# Varying a nanobody against a bacterial glyoxalase

Our target was glyoxalase from Brevibacillus laterosporus.

Target sequence: MKRFKVTVQREDVYIIELNELLFSEDWMKQFREEFYDFHTLEQHAEHIAQLRARFGGGRLEGYGVPLINGKTQNFYDHPEAGININIVSEDEECDAYTEELK

Starting nanobody, numbered sequentially along the chain: EVQVVESGGGLVQPGGSLRLSCAASGFSPDDIYFAIAWYRQAPGNQHERVAIILADGITKYPDSVKGRFTISRDNAKNTGYLQMNSLKSEDTAVYYCARLLGLSLGLENYAYWGQGTQVTVSS

Modelled complex:
């Protein structure tokens, strides 16, 4: 058997905008009960970016369908206008580095 | 049309095992990785969540079933599973699968529910 260690690198950059008035104390509590133990908007912004980068698409687990670059996404009902993902860059082609393991 | 259908329920002896399945259809490709949860309800009781698996693979269980129940998923088949071991009479209930899409910022939940499958643990 030949074995290779392959490292794939991708750098995606987003500016995440959250309407803090819509992230109510009740919503934050329910999100912690159902999904993740997040207490700050910064934790939510980080998670939203990770969901976008990892899964792509329109709907985000736990959040609904965000705005992209300030615009609603086609084919989805009920956009979450309190969440906007501004895409600065997405490295869809990815770099890869390979090392054969002895 | 989105459909969620449970199967695998039945009658089993205490200490026995069952494997429930939750097949879904009609989801957008973007939605198939979302959380799958299992709930149960015995007559006269409120729903109890007994398992959830999140998109990233994190699982959660209440103490009443921890160590006995295991949730898993096969996203290629758009199907979730609940392996139930060491079953007790108190596990007797109708088991419901739910696909949890998210929480609206207005506290509206987006979820799709199956119609349920009966599990009966009796000697």
């Amino acid at each position: 058997m030949k074995r290779f260690k392959v490292t794939v690198q991708r750098e995606d950059v987003y500016i995440i905008e959250l309407n803090e008035l819509l992230f109510s104390e009740d919503w934050m509590k329910q999100f912690r009960e159902e999904f993740y133990d997040f207490h700050t908007l910064e934790q939510h912004a980080e998670h939203i970016a990770q969901l976008r980068a990892r899964f792509g698409g329109g709907r985000l687990e736990g959040y609904g369908v965000p705005l992209i670059n300030g615009k609603t996404q086609n084919f989805y009902d009920h956009p979450e206008a309190g969440i906007n993902i501004n895409i600065v860059s997405e490295d869809e082609e990815c770099d890869a580095y390979t090392e054969e393991l002895k | 049309e989105v459909q969620v259908v449970e199967s695998g329920g039945g009658l089993v002896q205490p200490g026995g095992s069952l494997r429930l399945s939750c097949a879904a259809s009609g989801f957008s490709p973007d939605d198939i990785y979302f959380a799958i949860a299992w709930y149960r309800q015995a007559p006269g009781n409120q729903h109890e969540r007994v398992a959830i698996i999140l998109a990233d693979g994190i699982t959660k269980y209440p103490d009443s079933v921890k160590g006995r129940f295991t949730i898993s998923r096969d996203n290629a088949k758009n199907t979730g599973y609940l392996q139930m071991n060491s079953l007790k009479s108190e596990d007797t209930a109708v088991y419901y699968c739910a696909r949890l899409l998210g929480l609206s910022l207005g506290l509206e939940n987006y979820a799709y529910w199956g119609q349920g499958t009966q599990v009966t643990v009796s000697s």

Nobody measured binding here; every structure and outcome came from a computational prediction.

## Trial 1

We began with two binder mutations, Leu54 to Phe and Ser104 to Gly, and computed binding went down. Leu54, in CDR2, had rested against target Phe35 and Tyr36, while the backbone of Ser104, in CDR3, had hydrogen-bonded to target Trp27. The variant could not be placed reliably, and neither mutation could be singled out.

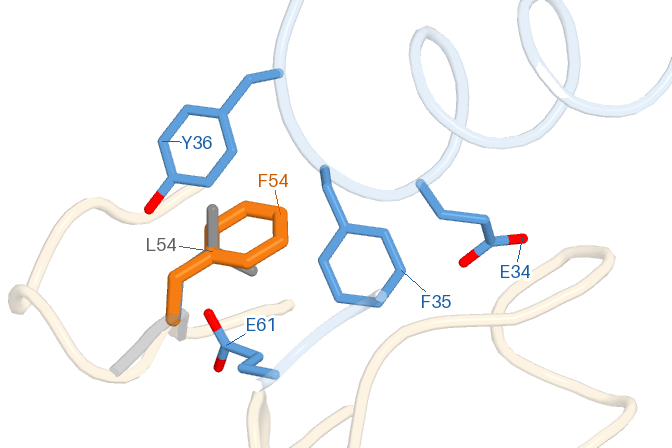
Binder Leu54 (gray) to Phe (orange), overlaid on the parent's pose, with target Glu34, Phe35, Tyr36 and Glu61 in blue. Dashes in these pictures mark polar contacts in a single prediction; the text counts only contacts that most of the models share.

## Trial 2

Ser28 to Ile with Tyr33 to Gln, both in CDR1, underperformed in silico. Ser28 had lacked a steady partner, but Tyr33 had touched target Phe55 and hydrogen-bonded to the target's Arg59 backbone. With the variant's placement uncertain, the cause stayed open.

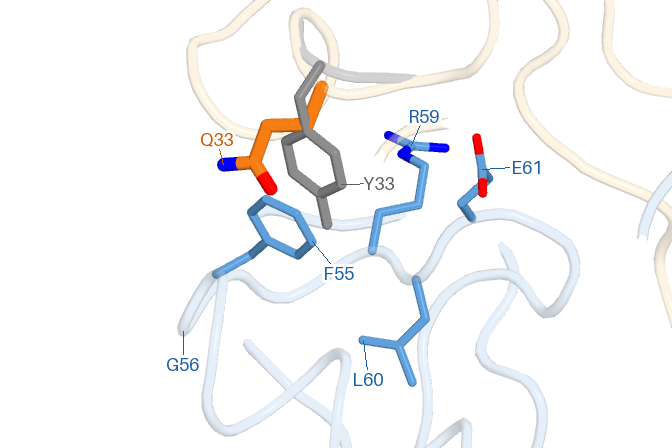
Binder Tyr33 to Gln, with target Phe55, Arg59 and Glu61.

## Trial 3

Leu103 to Thr, in CDR3, left computed binding about level, and the parent stayed. Threonine kept a backbone hydrogen bond to target Trp27 but gave up another to target Gly62, along with packing against target Trp27, Gln30, Phe31 and Phe35. The contacts did not explain why this cost so little.

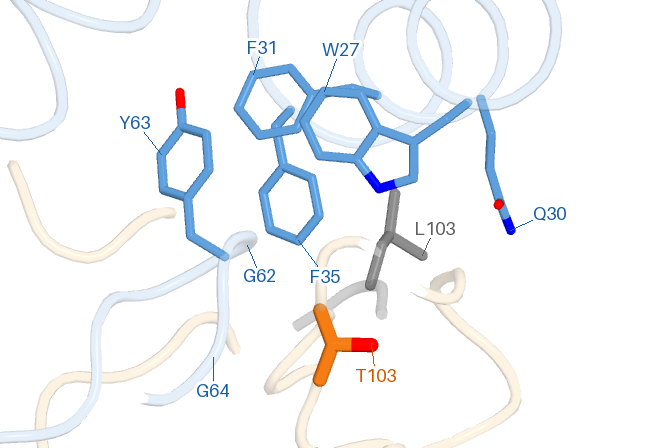
Binder Leu103 to Thr, with target Trp27, Gln30, Phe31 and Phe35.

## Trial 4

For Asp31 to Gln, in CDR1, the predicted effect was negative. Aspartate had formed a salt bridge with target Arg59. No dependable pose emerged, but neutral glutamine presumably could not replace that charge pairing.

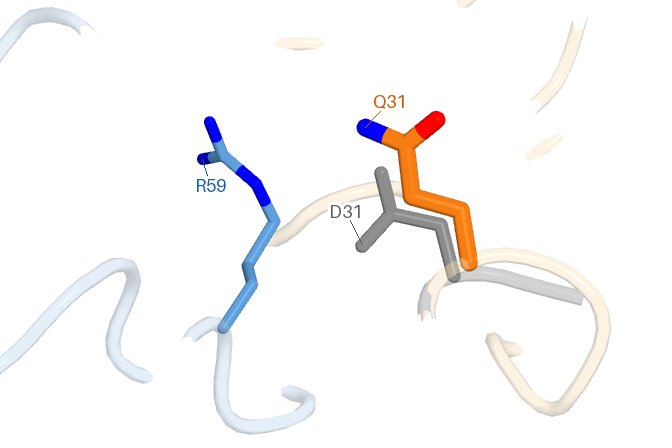
Binder Asp31 to Gln, with target Arg59.

## Trial 5

Next came Phe34 to Leu in CDR1 and Asn109 to Leu in CDR3. Computed binding went up sharply, and this variant became the parent. Phe34 had contacted target Arg59, Leu60 and Glu61; the smaller leucine kept only Glu61. Binder position 109 traded a hydrogen bond to target Gln30 for packing against target Phe35, and binder Ile58 reached target Tyr36. Covering those rings may have helped, though the credit belonged to the pair.

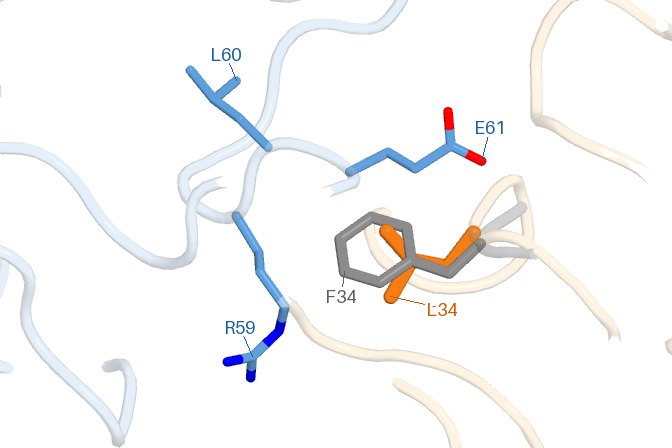
Binder Phe34 to Leu, with target Arg59, Leu60 and Glu61.

## Trial 6

Gly102 to Ala, in CDR3, was predicted to stabilize the complex and was carried forward. Glycine had only grazed the target, whereas alanine packed against target Tyr63. The added methyl probably filled a small space, and may also have steadied the loop.

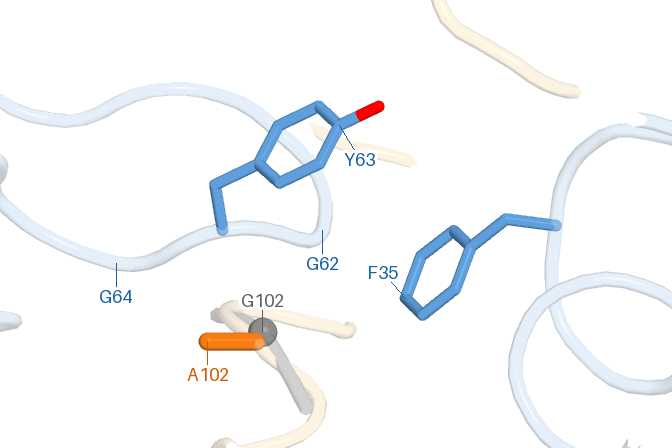
Binder Gly102 to Ala, with target Phe35, Gly62, Tyr63 and Gly64.

## Trial 7

Ala55 to Asn plus Asp56 to Val, in CDR2, underperformed the parent in silico. Valine lost aspartate's hydrogen bond to target Tyr36, although Asn55 supplied one. Meanwhile binder Tyr33 lost its bonds to the target backbone at Arg59 and Glu61, suggesting that the disturbance spread to CDR1.

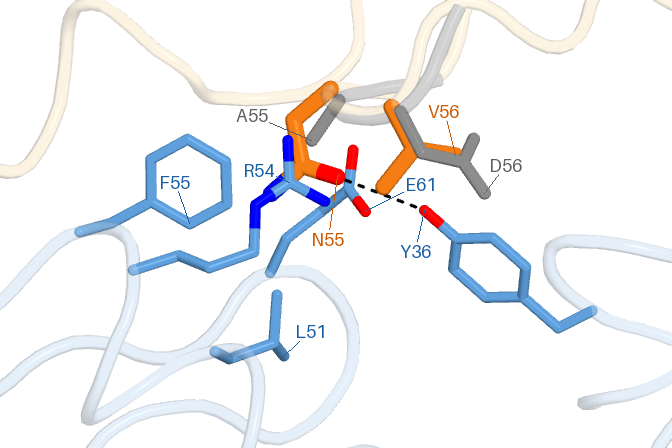
Binder Ala55 to Asn and Asp56 to Val, with target Tyr36, Phe55 and Glu61.

## Trial 8

With binder Leu103 to Asp, the predicted effect was strongly negative. Leucine had nestled against target Trp27, Gln30 and Phe31, and the variant found no trustworthy pose. Recall that threonine had been tolerated in an earlier parent: the likely problem was burying a charge among aromatic rings, more than losing bulk.

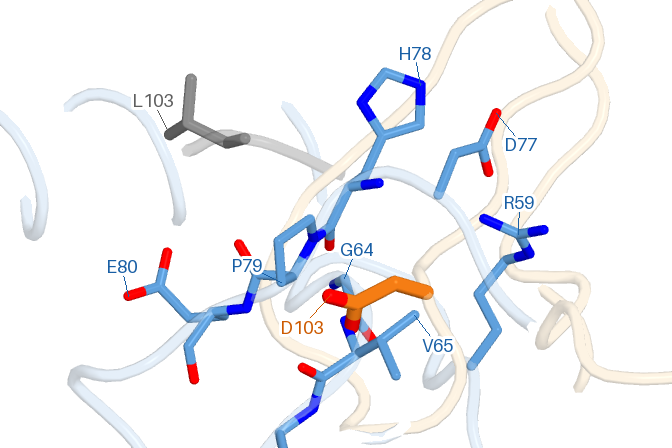
Binder Leu103 to Asp, overlaid on the parent's pose, with target Arg59, Gly64, Asp77 and Glu80.

## Trial 9

Binder Leu54 to Phe returned alongside Leu103 to Ile, and computed binding went far down. Both touched more of the target, Phe54 adding target Glu61 and Ile103 adding target Glu34 and Phe35, while binder Tyr33 lost its hydrogen bonds. The added contact may have meant crowding. Phe54 had now featured in two setbacks, though never alone.

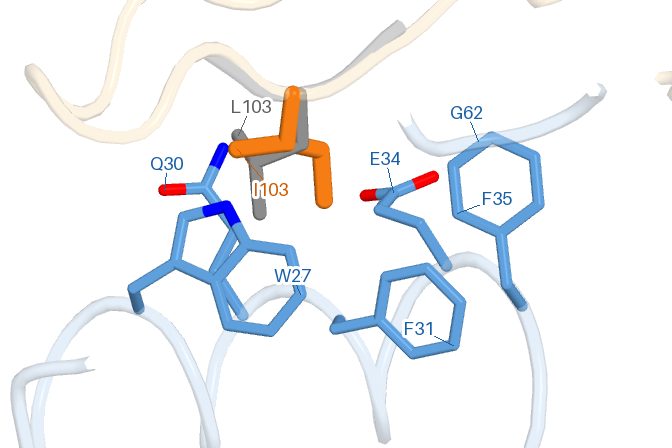
Binder Leu103 to Ile, with target Trp27, Phe31, Glu34 and Phe35.

## Trial 10

Ala55 to Asp in CDR2, with Leu107 to Tyr in CDR3, was predicted to destabilize the complex severely. Ala55 had touched target Phe55 and bonded through its backbone to target Glu61; Leu107 had lain against target Asp26 and Trp27. Repulsion from that glutamate or an oversized tyrosine seemed plausible, but there was no reliable pose to check.

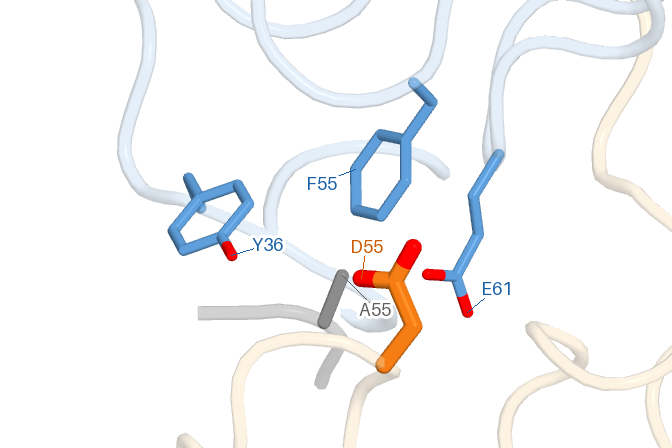
Binder Ala55 to Asp, with target Tyr36, Phe55 and Glu61.

## Trial 11

Leu105 to Ile, in CDR3, roughly matched the parent in silico and was not kept. Leucine had reached target Leu22, Phe23, Trp27 and Glu80; isoleucine retained only the first. Apparently this position could accept another hydrophobic shape.

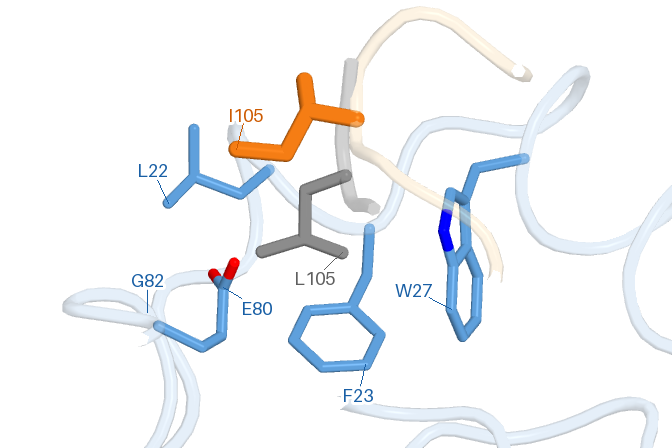
Binder Leu105 to Ile, with target Leu22, Phe23, Trp27 and Glu80.

## Trial 12

When binder Tyr33 to Pro accompanied the reversal Leu109 to Asn, computed binding went down. Proline kept none of tyrosine's contacts with target Phe55, Arg59 and Glu61. Asn109 left target Phe35 and bonded to target Gln30 again. Either proline's rigidity or the lost hydrophobic packing could have been responsible.

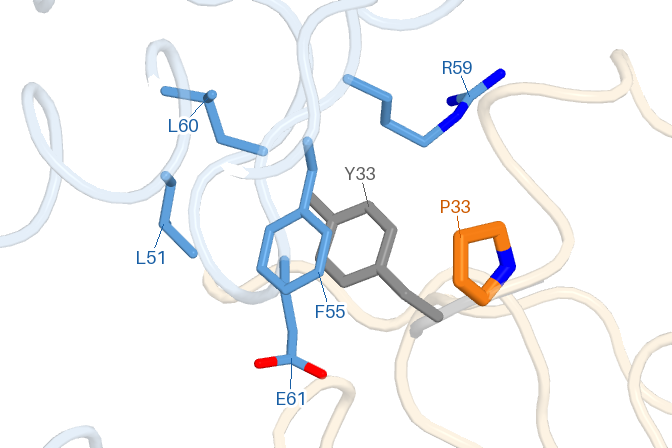
Binder Tyr33 to Pro, with target Phe55, Arg59 and Glu61.

## Trial 13

Binder Tyr33 to Gly outperformed the parent in silico and replaced it. Glycine made no lasting contact, but binder Leu34 moved onto target Phe55, where tyrosine had packed, and binder Ile52 met target Phe35. A small, flexible residue perhaps let its neighbors settle better, outweighing the lost hydrogen bonds.

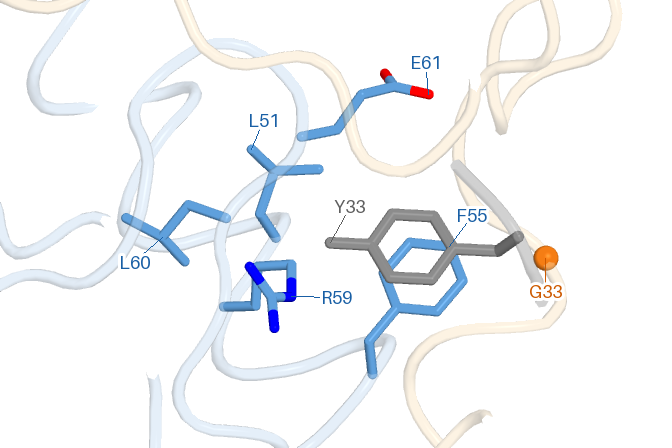
Binder Tyr33 to Gly, with target Phe55, Arg59 and Glu61.

## Trial 14

Ala111 to Asn, in CDR3, had an essentially neutral predicted effect, so alanine stayed. It had merely brushed target His78, and asparagine found no consistent partner, as one might expect at the rim of an interface.

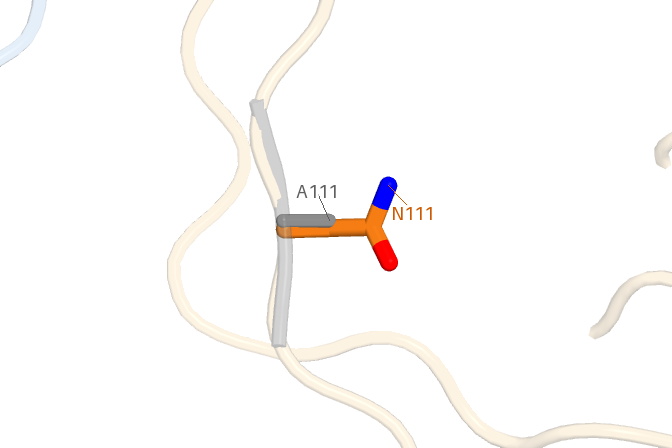
Binder Ala111 to Asn, with no target residue near enough to draw.

## Trial 15

Asp31 to Phe in CDR1 and Leu100 to Val in CDR3 sent computed binding steeply down. Both original residues had touched target Arg59. Phenylalanine made no steady contact, and valine packed against target Phe35 instead. Losing the salt bridge probably mattered, as trial 4 suggested, though valine may have contributed.

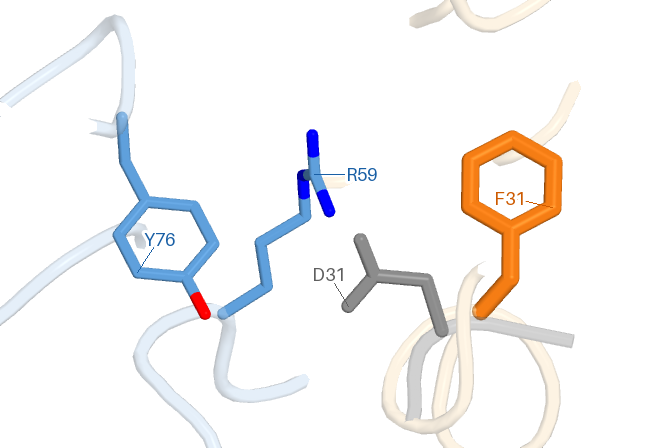
Binder Asp31 to Phe, with target Arg59 and Tyr76.

## Trial 16

Asp30 to Tyr, in CDR1, left computed binding about unchanged, and the parent stood. Tyrosine kept the contact with target Gly57 and added target Gly56. Unlike its neighbor Asp31, this aspartate had no salt bridge to lose, which may explain the tolerance.

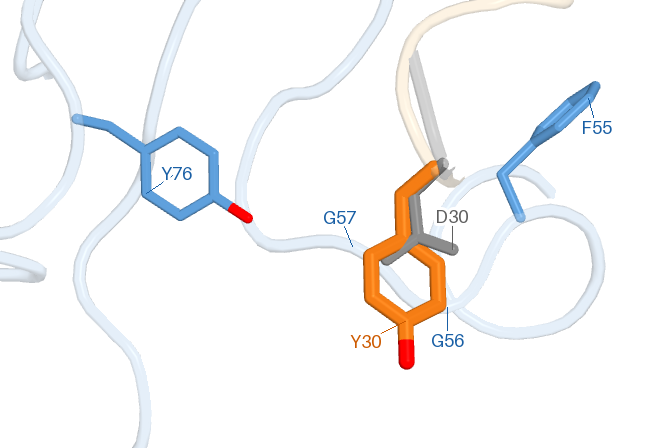
Binder Asp30 to Tyr, with target Gly56 and Gly57.

## What the predictions favored

The best design came from trial 13. It carried Tyr33 to Gly, Phe34 to Leu, Gly102 to Ala and Asn109 to Leu, and far outperformed the start in silico.

Final sequence: EVQVVESGGGLVQPGGSLRLSCAASGFSPDDIGLAIAWYRQAPGNQHERVAIILADGITKYPDSVKGRFTISRDNAKNTGYLQMNSLKSEDTAVYYCARLLALSLGLELYAYWGQGTQVTVSS

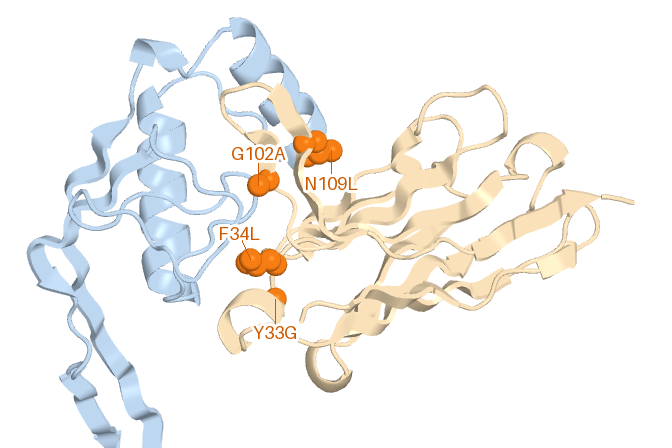
The final complex, with the target pale blue, the binder pale orange and side chains differing from the start as orange spheres.

So what did this target want? The predictions favored aliphatic side chains against its aromatic surface. In the confidently modelled final interface, binder Leu103, Leu105 and Leu107 surrounded target Trp27; binder Ile52, Leu54 and Leu101 covered target Phe35; and binder Leu34 and Ala55 met target Phe55. Binder Leu109 no longer showed a steady contact, leaving its own role uncertain.

Polar anchors completed the site. Binder Asp31 paired with target Arg59, framework Arg49 paired with target Glu34, and the binder's backbone hydrogen-bonded to target Trp27, Glu61 and Gly62.

On the binder, the predictions favored a negative charge at 31, glycine at 33 and alanine at 102, with some freedom at 30, 105 and 111. They argued against aspartate at 103 and, from paired mutations only, against larger side chains at 54 and 55.